# A nanobody against an acidic helical face of a plasmid stabilization protein

A surface rich in carboxylates poses a problem for any binder. Charged groups give up their water reluctantly, so covering them calls for polar partners, while the nonpolar patches between them call for a close fit. The site studied here, on a plasmid stabilization protein from Chryseobacterium, combined both demands: helices studded with glutamates lay beside a short, hydrophobic strand. The binder was a nanobody (VHH) of 125 residues.

Target sequence: MRIIFSEIASRSYEDIIEFLSRNWTEKEISLFIDEAEKVAEKLKKGKFNLYQKYSHNVRSALIGKKHVRMFFRKESEDLIKVLLFFDMRQDPQKLLDLLS

Starting nanobody: QVQLVESGGGVVQTGDSLMLSCTVSGHSSSTFSIGWFRQTPRKQREFVAAIALMTDETIYGNSVKGRFTVSRDNAKNMVYLRMNSLKPEDTAVYFCAVSPYVSRRLLRPEYYSYWGQGTQVTVSS

Predicted structure:
Amino acid sequence: MRIIFSEIASRSYEDIIEFLSRNWTEKEISLFIDEAEKVAEKLKKGKFNLYQKYSHNVRSALIGKKHVRMFFRKESEDLIKVLLFFDMRQDPQKLLDLLS
Amino acid sequence: QVQLVESGGGVVQTGDSLMLSCTVSGHSSSTFSIGWFRQTPRKQREFVAAIALMTDETIYGNSVKGRFTVSRDNAKNMVYLRMNSLKPEDTAVYFCAVSPYVSRRLLRPEYYSYWGQGTQVTVSS
């Protein structure tokens, strides 16, 4: 199982890292990265169905303790695309717009 | 603490190939990106190549694209830089470094958190 990032996923991931680097410690940055990696490793092993369903072929995982969810879509039998990292405390309409 | 050790540098001839290794040890996440930079006297560090460990996506500097390849071995916590068709202008100290970023920020050295001590590559005419 291969993983790719959409452009939006890369941008949202880096925006969260930048926010954490300005407002939180290196330990909290490492925790966020470690949690995202754990999800990615399970997805590489084909564990897509373990995660909370968002829509037909889109699932999400909670990352760390900062209310960020990682959204991903199964594109084929051996490819998963990460769509977005989103802080769920934001306006839910933003989430719908970014995943549309 | 993350520690990086480069190896594989040396003296070679124009047109030769060489492979550098970067061993990453200590506490780290496999979502780190690893980049290669090089430096000659009187110049700032130049971006060479990077790999995002979560996706295996790679980025190359324009001066090395098509000649250099970055790859990794997860089982050994190692990242490699294979350098083909070496030229005298590739002579430099080569550094590996880790970053929490995954795309265009990897081009700039200020987005890297930990650096190795470097390994010398010298390409003779």
């Amino acid at each position: 199982m291969r993983i790719i990032f959409s452009e939006i996923a890369s941008r949202s991931y880096e925006d969260i890292i930048e926010f954490l680097s300005r407002n939180w410690t290196e330990k909290e940055i490492s925790l966020f990265i470690d949690e995202a990696e754990k999800v990615a490793e399970k997805l590489k092993k084909g564990k897509f169905n373990l995660y909370q369903k968002y829509s037909h072929n889109v699932r999400s995982a909670l990352i760390g303790k900062k209310h960020v969810r990682m959204f991903f879509r199964k594109e084929s039998e051996d490819l998963i695309k990460v769509l977005l990292f989103f802080d769920m405390r934001q306006d839910p309409q933003k989430l719908l717009d970014l995943l549309s | 603490q993350v520690q990086l050790v480069e190896s594989g540098g040396g003296v070679v001839q124009t047109g030769d190939s060489l492979m550098l290794s970067c061993t990453v040890s200590g506490h780290s996440s496999s979502t780190f990106s690893i980049g290669w930079f090089r430096q000659t006297p009187r110049k700032q560090r130049e971006f060479v190549a990077a790999i995002a460990l979560m996706t295996d996506e790679t980025i190359y500097g324009n001066s090395v694209k098509g000649r250099f390849t970055v790859s990794r071995d997860n089982a050994k916590n190692m990242v490699y830089l294979r350098m083909n068709s070496l030229k005298p202008e590739d002579t430099a100290v080569y550094f590996c470094a880790v970053s929490p970023y995954v795309s265009r920020r990897l081009l700039r050295p200020e987005y890297y958190s930990y650096w190795g001590q470097g390994t010398q590559v010298t390409v003779s005419s």

Residues are numbered sequentially along each chain, without an antibody numbering scheme. All structures and effects on binding were computed rather than measured, and are best read as plausible estimates.

In the starting model, the nanobody's CDR1 lay against target I33, D34 and E37. CDR2 reached the target strand at I3, I4 and F5, and CDR3 followed the target helix from S10 to E18. Each trial mutated the parent sequence, meaning the best design up to that point. Mutations always refer to the nanobody.

## Trial 1: Y101H

Y101H, in CDR3, was expected to hurt binding. The tyrosine had rested against target E14 and I17, and with histidine the complex could not be modelled reliably. The smaller, more polar ring may have covered the isoleucine less well, but there were no dependable contacts to confirm this. The starting sequence remained the parent.

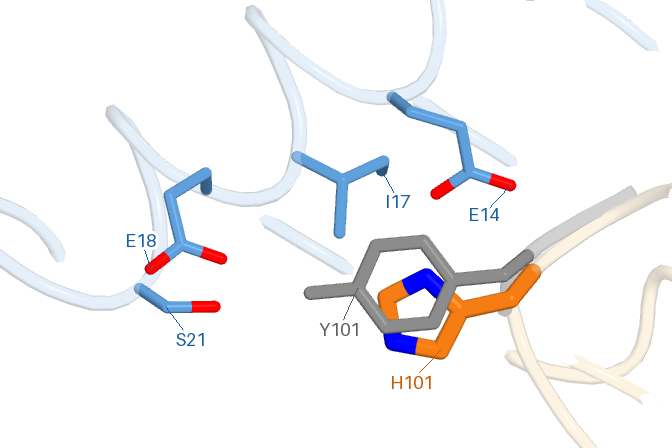
Y101H near target E14, I17, E18 and S21, with the old side chain in gray, the new one in orange and target residues in blue. Only one of the repeated predictions is pictured each time, with dashes for its possible hydrogen bonds; the text counts only contacts that most of the models share.

## Trial 2: Y101G/V102A

The double mutation Y101G/V102A was also expected to hurt. Besides the tyrosine ring, it trimmed a valine that had nestled among target F5, S10, Y13 and E14. No trustworthy binding geometry emerged. Loss of nonpolar surface or a more flexible loop could have been responsible, and neither mutation was kept.

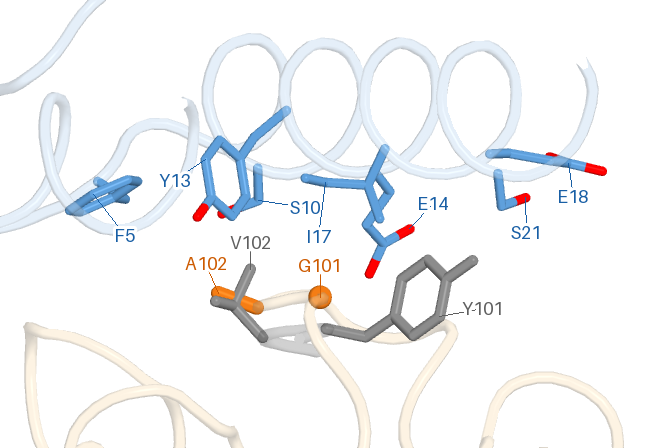
Y101G/V102A with target F5, S10, Y13, E14, I17, E18 and S21.

## Trial 3: L53S/V102H

Little change in binding was expected from L53S/V102H. In CDR2, L53 had only grazed target K44, and serine made no persistent contact. H102 preserved the valine's packing against target F5 and Y13 and its backbone hydrogen bond to E14, but no longer leaned on S10 or E14.

Nearby, nanobody S103 lost its hydrogen bonds to target E14. Nanobody T31 gained one to target D34, and M54 gained contact with target Y13 and E37. These shifts may have offset one another, and the parent sequence stood.

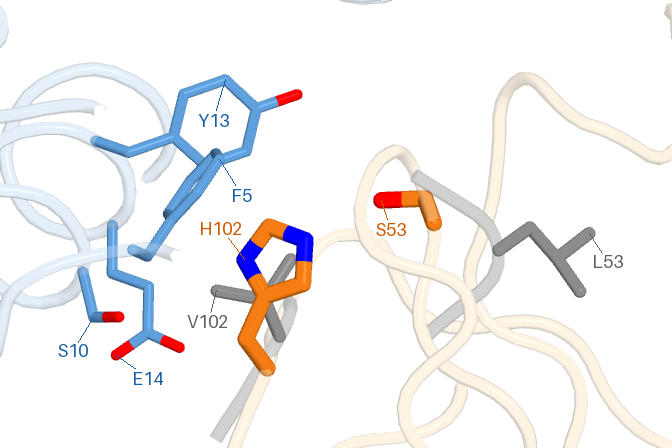
L53S/V102H with target F5, S10, Y13 and E14.

## Trial 4: T55E

Placing a glutamate in CDR2 with T55E was expected to hurt. The threonine had lain along target I3, I4 and F5, whereas the variant had no well-defined placement. A longer, charged side chain was plausibly hard to accommodate against this hydrophobic strand, so T55 stayed.

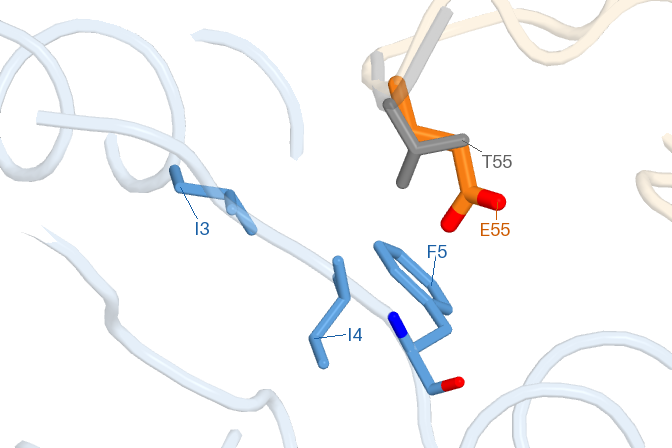
T55E beside target I3, I4 and F5.

## Trial 5: M54F/Y101H

M54F/Y101H was expected to help greatly. In CDR2, M54 had touched target F5, A36 and A40, with a backbone hydrogen bond to K44. Phenylalanine retained all of this and also reached target Y13 and E37. H101 lay against target E14 and I17, as tyrosine had.

Nanobody D56 formed a salt bridge with target K44, and framework R72 no longer sat close to that like charge. In CDR1, T31 gained contact with target D34 while F32 left target I33.

A rigid ring seemed well suited to a hollow lined by aromatic residues and alanines. Since Y101H alone had been unfavorable, M54F was the likelier source of the gain, although the two could have cooperated. Both entered the parent sequence.

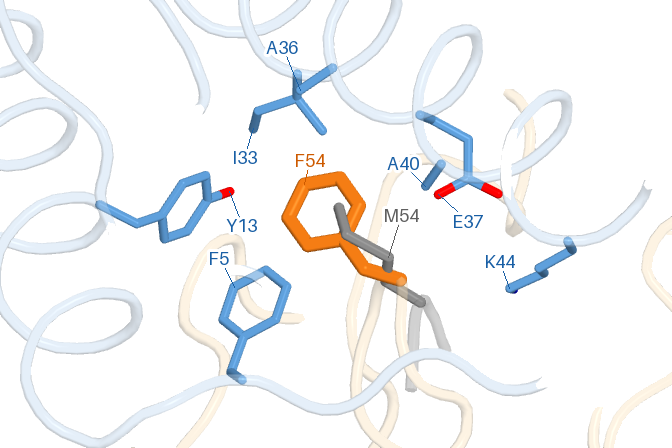
M54F among target F5, Y13, I33, A36, E37, A40 and K44.

## Trial 6: F54Y

F54Y added just a hydroxyl group, yet was expected to hurt severely. Tyrosine still touched target E37 and A40 but lost F5, Y13, A36 and the backbone hydrogen bond to K44. The salt bridge from nanobody D56 to that lysine also disappeared. The hollow probably offered neither room nor a polar partner for the hydroxyl, forcing the ring out of its seat. F54 was retained.

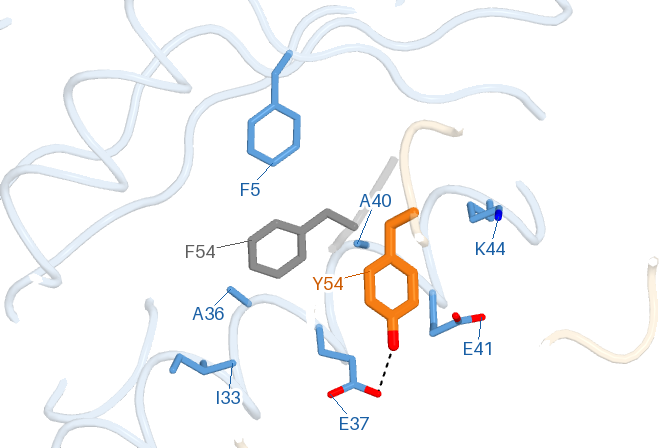
F54Y with target F5, I33, A36, E37, A40, E41 and K44.

## Trial 7: S30R

In CDR1, S30R was expected to help. The serine had made only glancing contact with target E37. Arginine lay along that residue and formed a salt bridge with target E41, one helical turn further on. Elsewhere, nanobody S103 gained a hydrogen bond to target S10. A long, cationic side chain evidently suited this acidic stretch, and R30 joined the parent sequence.

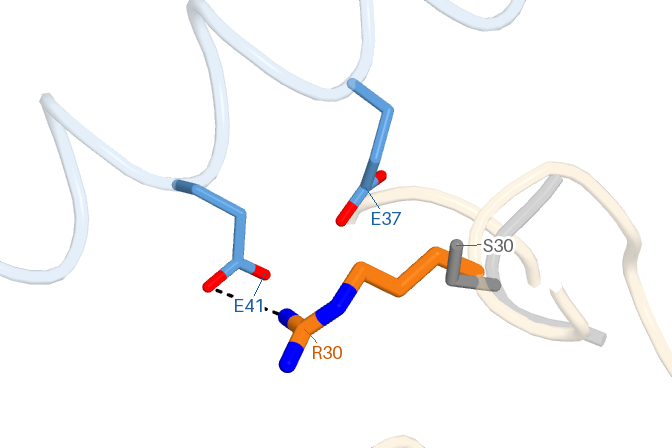
S30R beside target E37 and E41.

## Trial 8: F32Y/S103L

A large penalty came with F32Y/S103L, which was expected to hurt binding badly. F32, in CDR1, had no lasting contact with the target in the parent, whereas S103, in CDR3, hydrogen-bonded to target S10. The variant gave no credible complex. Loss of that bond was a possible cause, but this trial could not separate the mutations, and the pair was discarded.

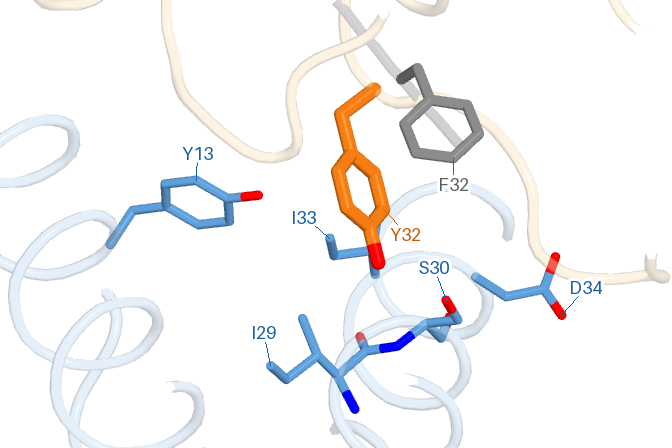
F32Y, with the variant laid onto the parent's pose, near target Y13, I29, S30, I33 and D34.

## Trial 9: F54M/S99T

F54M/S99T was expected to hurt considerably. Methionine preserved most of the phenylalanine's contacts, but both it and neighboring L53 lost target I33, which they had touched in the current parent. Position 99, in CDR3, stayed clear of the target as either serine or threonine. A flexible thioether may have filled the hollow less snugly than a ring, though an indirect effect of T99 could not be excluded. The parent was unchanged.

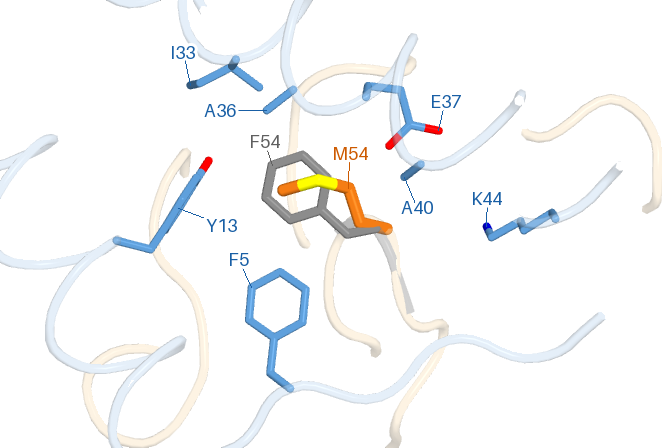
F54M among target F5, Y13, I33, A36, E37, A40 and K44.

## Trial 10: F32Y

On its own, F32Y was expected to make little difference. Where phenylalanine had stood clear of the target, tyrosine just brushed target S30. The hydroxyl apparently found room at the rim without gaining a useful partner. This shifted suspicion for trial 8 toward S103L. F32Y was not adopted.

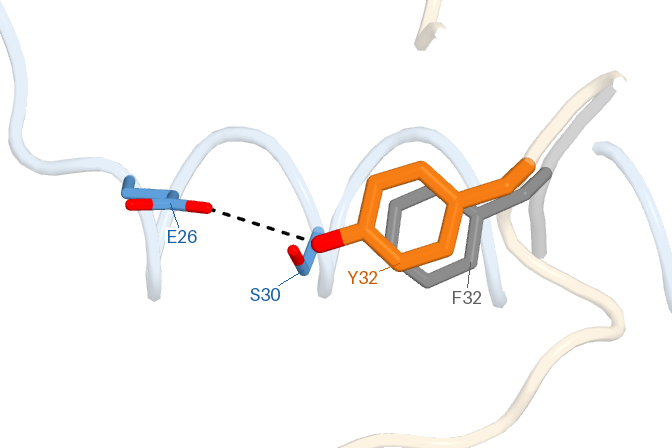
F32Y near target E26 and S30.

## Trial 11: R108N

R108N, in CDR3, was expected neither to help nor to hurt. Neither side chain engaged the target consistently. Positive charge away from the interface seemed to contribute little, even against an acidic site, and the parent kept R108.

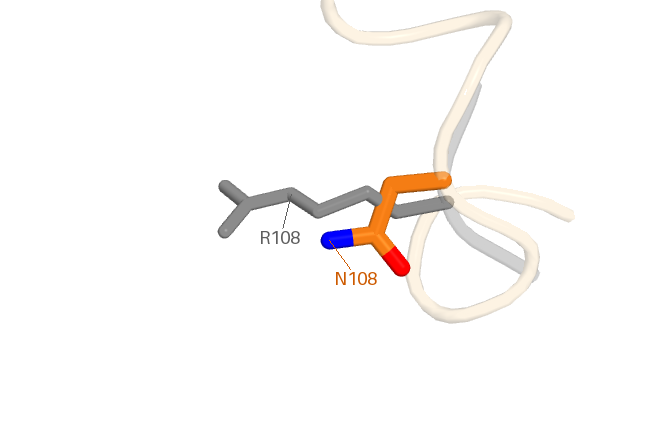
R108N, with no target residue close enough to be drawn.

## Trial 12: F32Y/R104G

Predicted binding stayed about level with F32Y/R104G. Y32 skimmed target E26 and S30, while glycine in CDR3 abolished the salt bridge between R104 and target E7. Because F32Y alone had been neutral, that bridge appeared dispensable, perhaps because water could solvate both charges nearly as well. Neither mutation was carried forward.

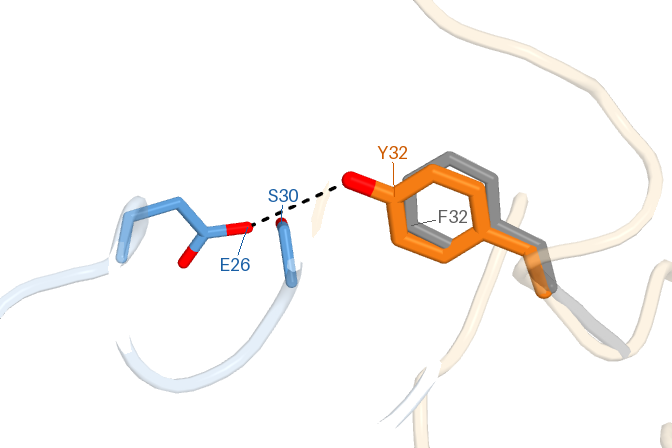
F32Y with target E26 and S30.

## Trial 13: S103L

The single mutation S103L was expected to hurt sharply. Leucine still touched target S10 but could not replace the serine's hydrogen bond. Nanobody L53 also lost target I33, hinting at a shift that extended beyond CDR3. A bulky hydrocarbon probably fitted poorly in this polar spot, and this mutation was enough to account for trial 8. Serine remained.

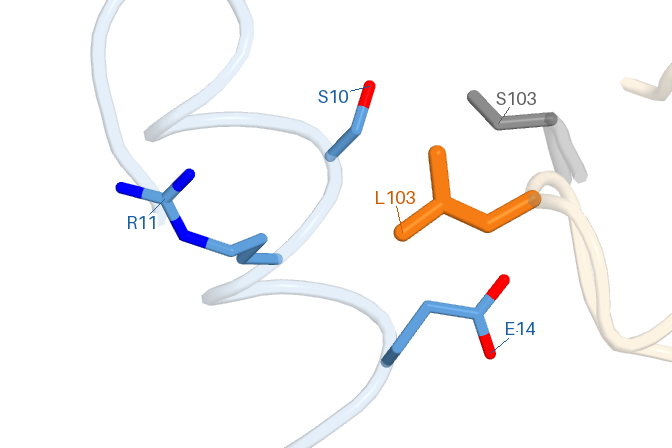
S103L beside target S10, R11 and E14.

## Trial 14: R104G/R108N

Removing two arginines through R104G/R108N was expected to leave binding much as it was. The salt bridge to target E7 was lost again, and position 108 remained out of contact. This supported the view that neither charge mattered much. The parent sequence was kept.

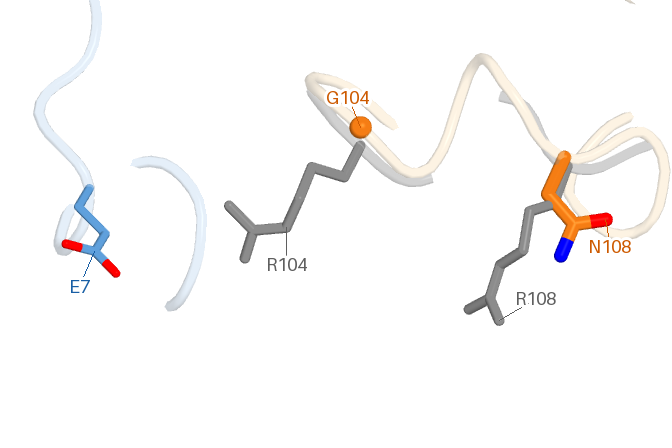
R104G/R108N with target E7.

## Trial 15: F54M

By itself, F54M was expected to hurt greatly. Phenylalanine had been surrounded by target F5, Y13, I33, A36, E37 and A40, and with methionine the nanobody could not be placed with confidence. S99T was therefore not needed to explain trial 9. The result also pointed to the phenyl ring as the main contributor in trial 5, and F54 stayed.

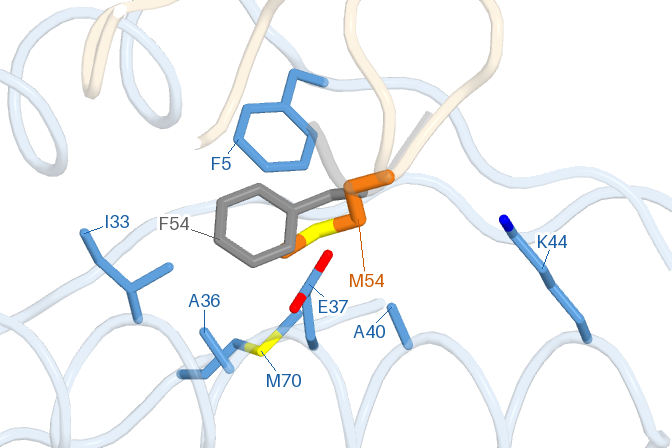
F54M with target F5, I33, A36, E37, A40, K44 and M70.

## Trial 16: T55V/R104K

T55V/R104K was expected to hurt substantially. Valine touched target I3, I4 and F5 just as threonine had, while lysine failed to maintain the salt bridge to target E7. Nanobody H101 and S103 lost their hydrogen bonds to target E14 and S10, respectively.

Since R104G had been tolerated, the missing bridge was an unlikely explanation. The threonine hydroxyl may have supported the shape of CDR2, or lysine may have disturbed CDR3, but the contacts did not settle the question. Both mutations were dropped.

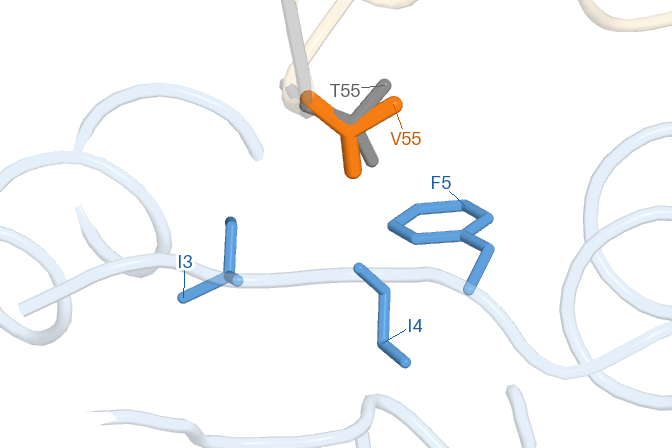
T55V beside target I3, I4 and F5.

## The resulting design

The best design was S30R/M54F/Y101H, reached in trial 7. It was predicted to bind far better than the starting nanobody, through a confidently modelled interface.

Final nanobody: QVQLVESGGGVVQTGDSLMLSCTVSGHSSRTFSIGWFRQTPRKQREFVAAIALFTDETIYGNSVKGRFTVSRDNAKNMVYLRMNSLKPEDTAVYFCAVSPHVSRRLLRPEYYSYWGQGTQVTVSS

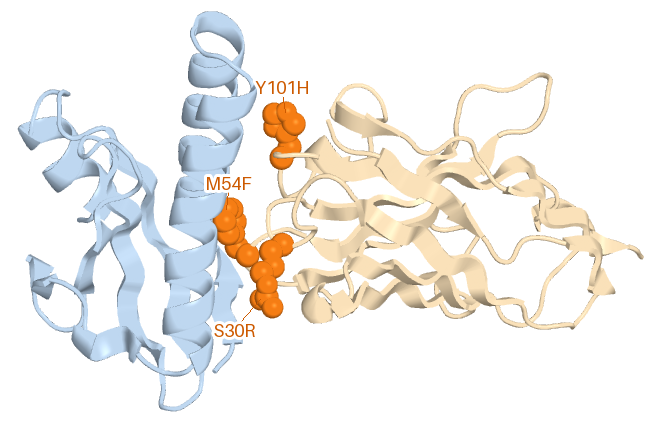
The whole final complex, with the target in pale blue, the nanobody in pale orange and the side chains that differ from the start as orange spheres.

## What the predictions favored at this site

Above all, the predictions favored phenylalanine at nanobody position 54, in the hollow formed by target F5, Y13, I33, A36, E37 and A40. Beside it, they favored keeping T55 against the target strand, with D56 paired to target K44. In CDR1, a long, positive side chain at position 30 was rewarded where it could reach target E41.

Along CDR3, the preferred design placed a small hydrogen-bonding serine at 103, facing target S10. V102 lay against target Y13, while H101 and R105 engaged target E14, with R105 also bridging to E18. Histidine at 101 was never shown to be an improvement in itself. Nanobody positions 32, 104 and 108 tolerated some substitutions, so positive charge was not uniformly useful.

The changes to avoid were methionine or tyrosine at 54, glutamate at 55, leucine at 103, and the combinations Y101G/V102A and T55V/R104K. Overall, the models favored a closely fitted nonpolar ring flanked by well-placed polar partners.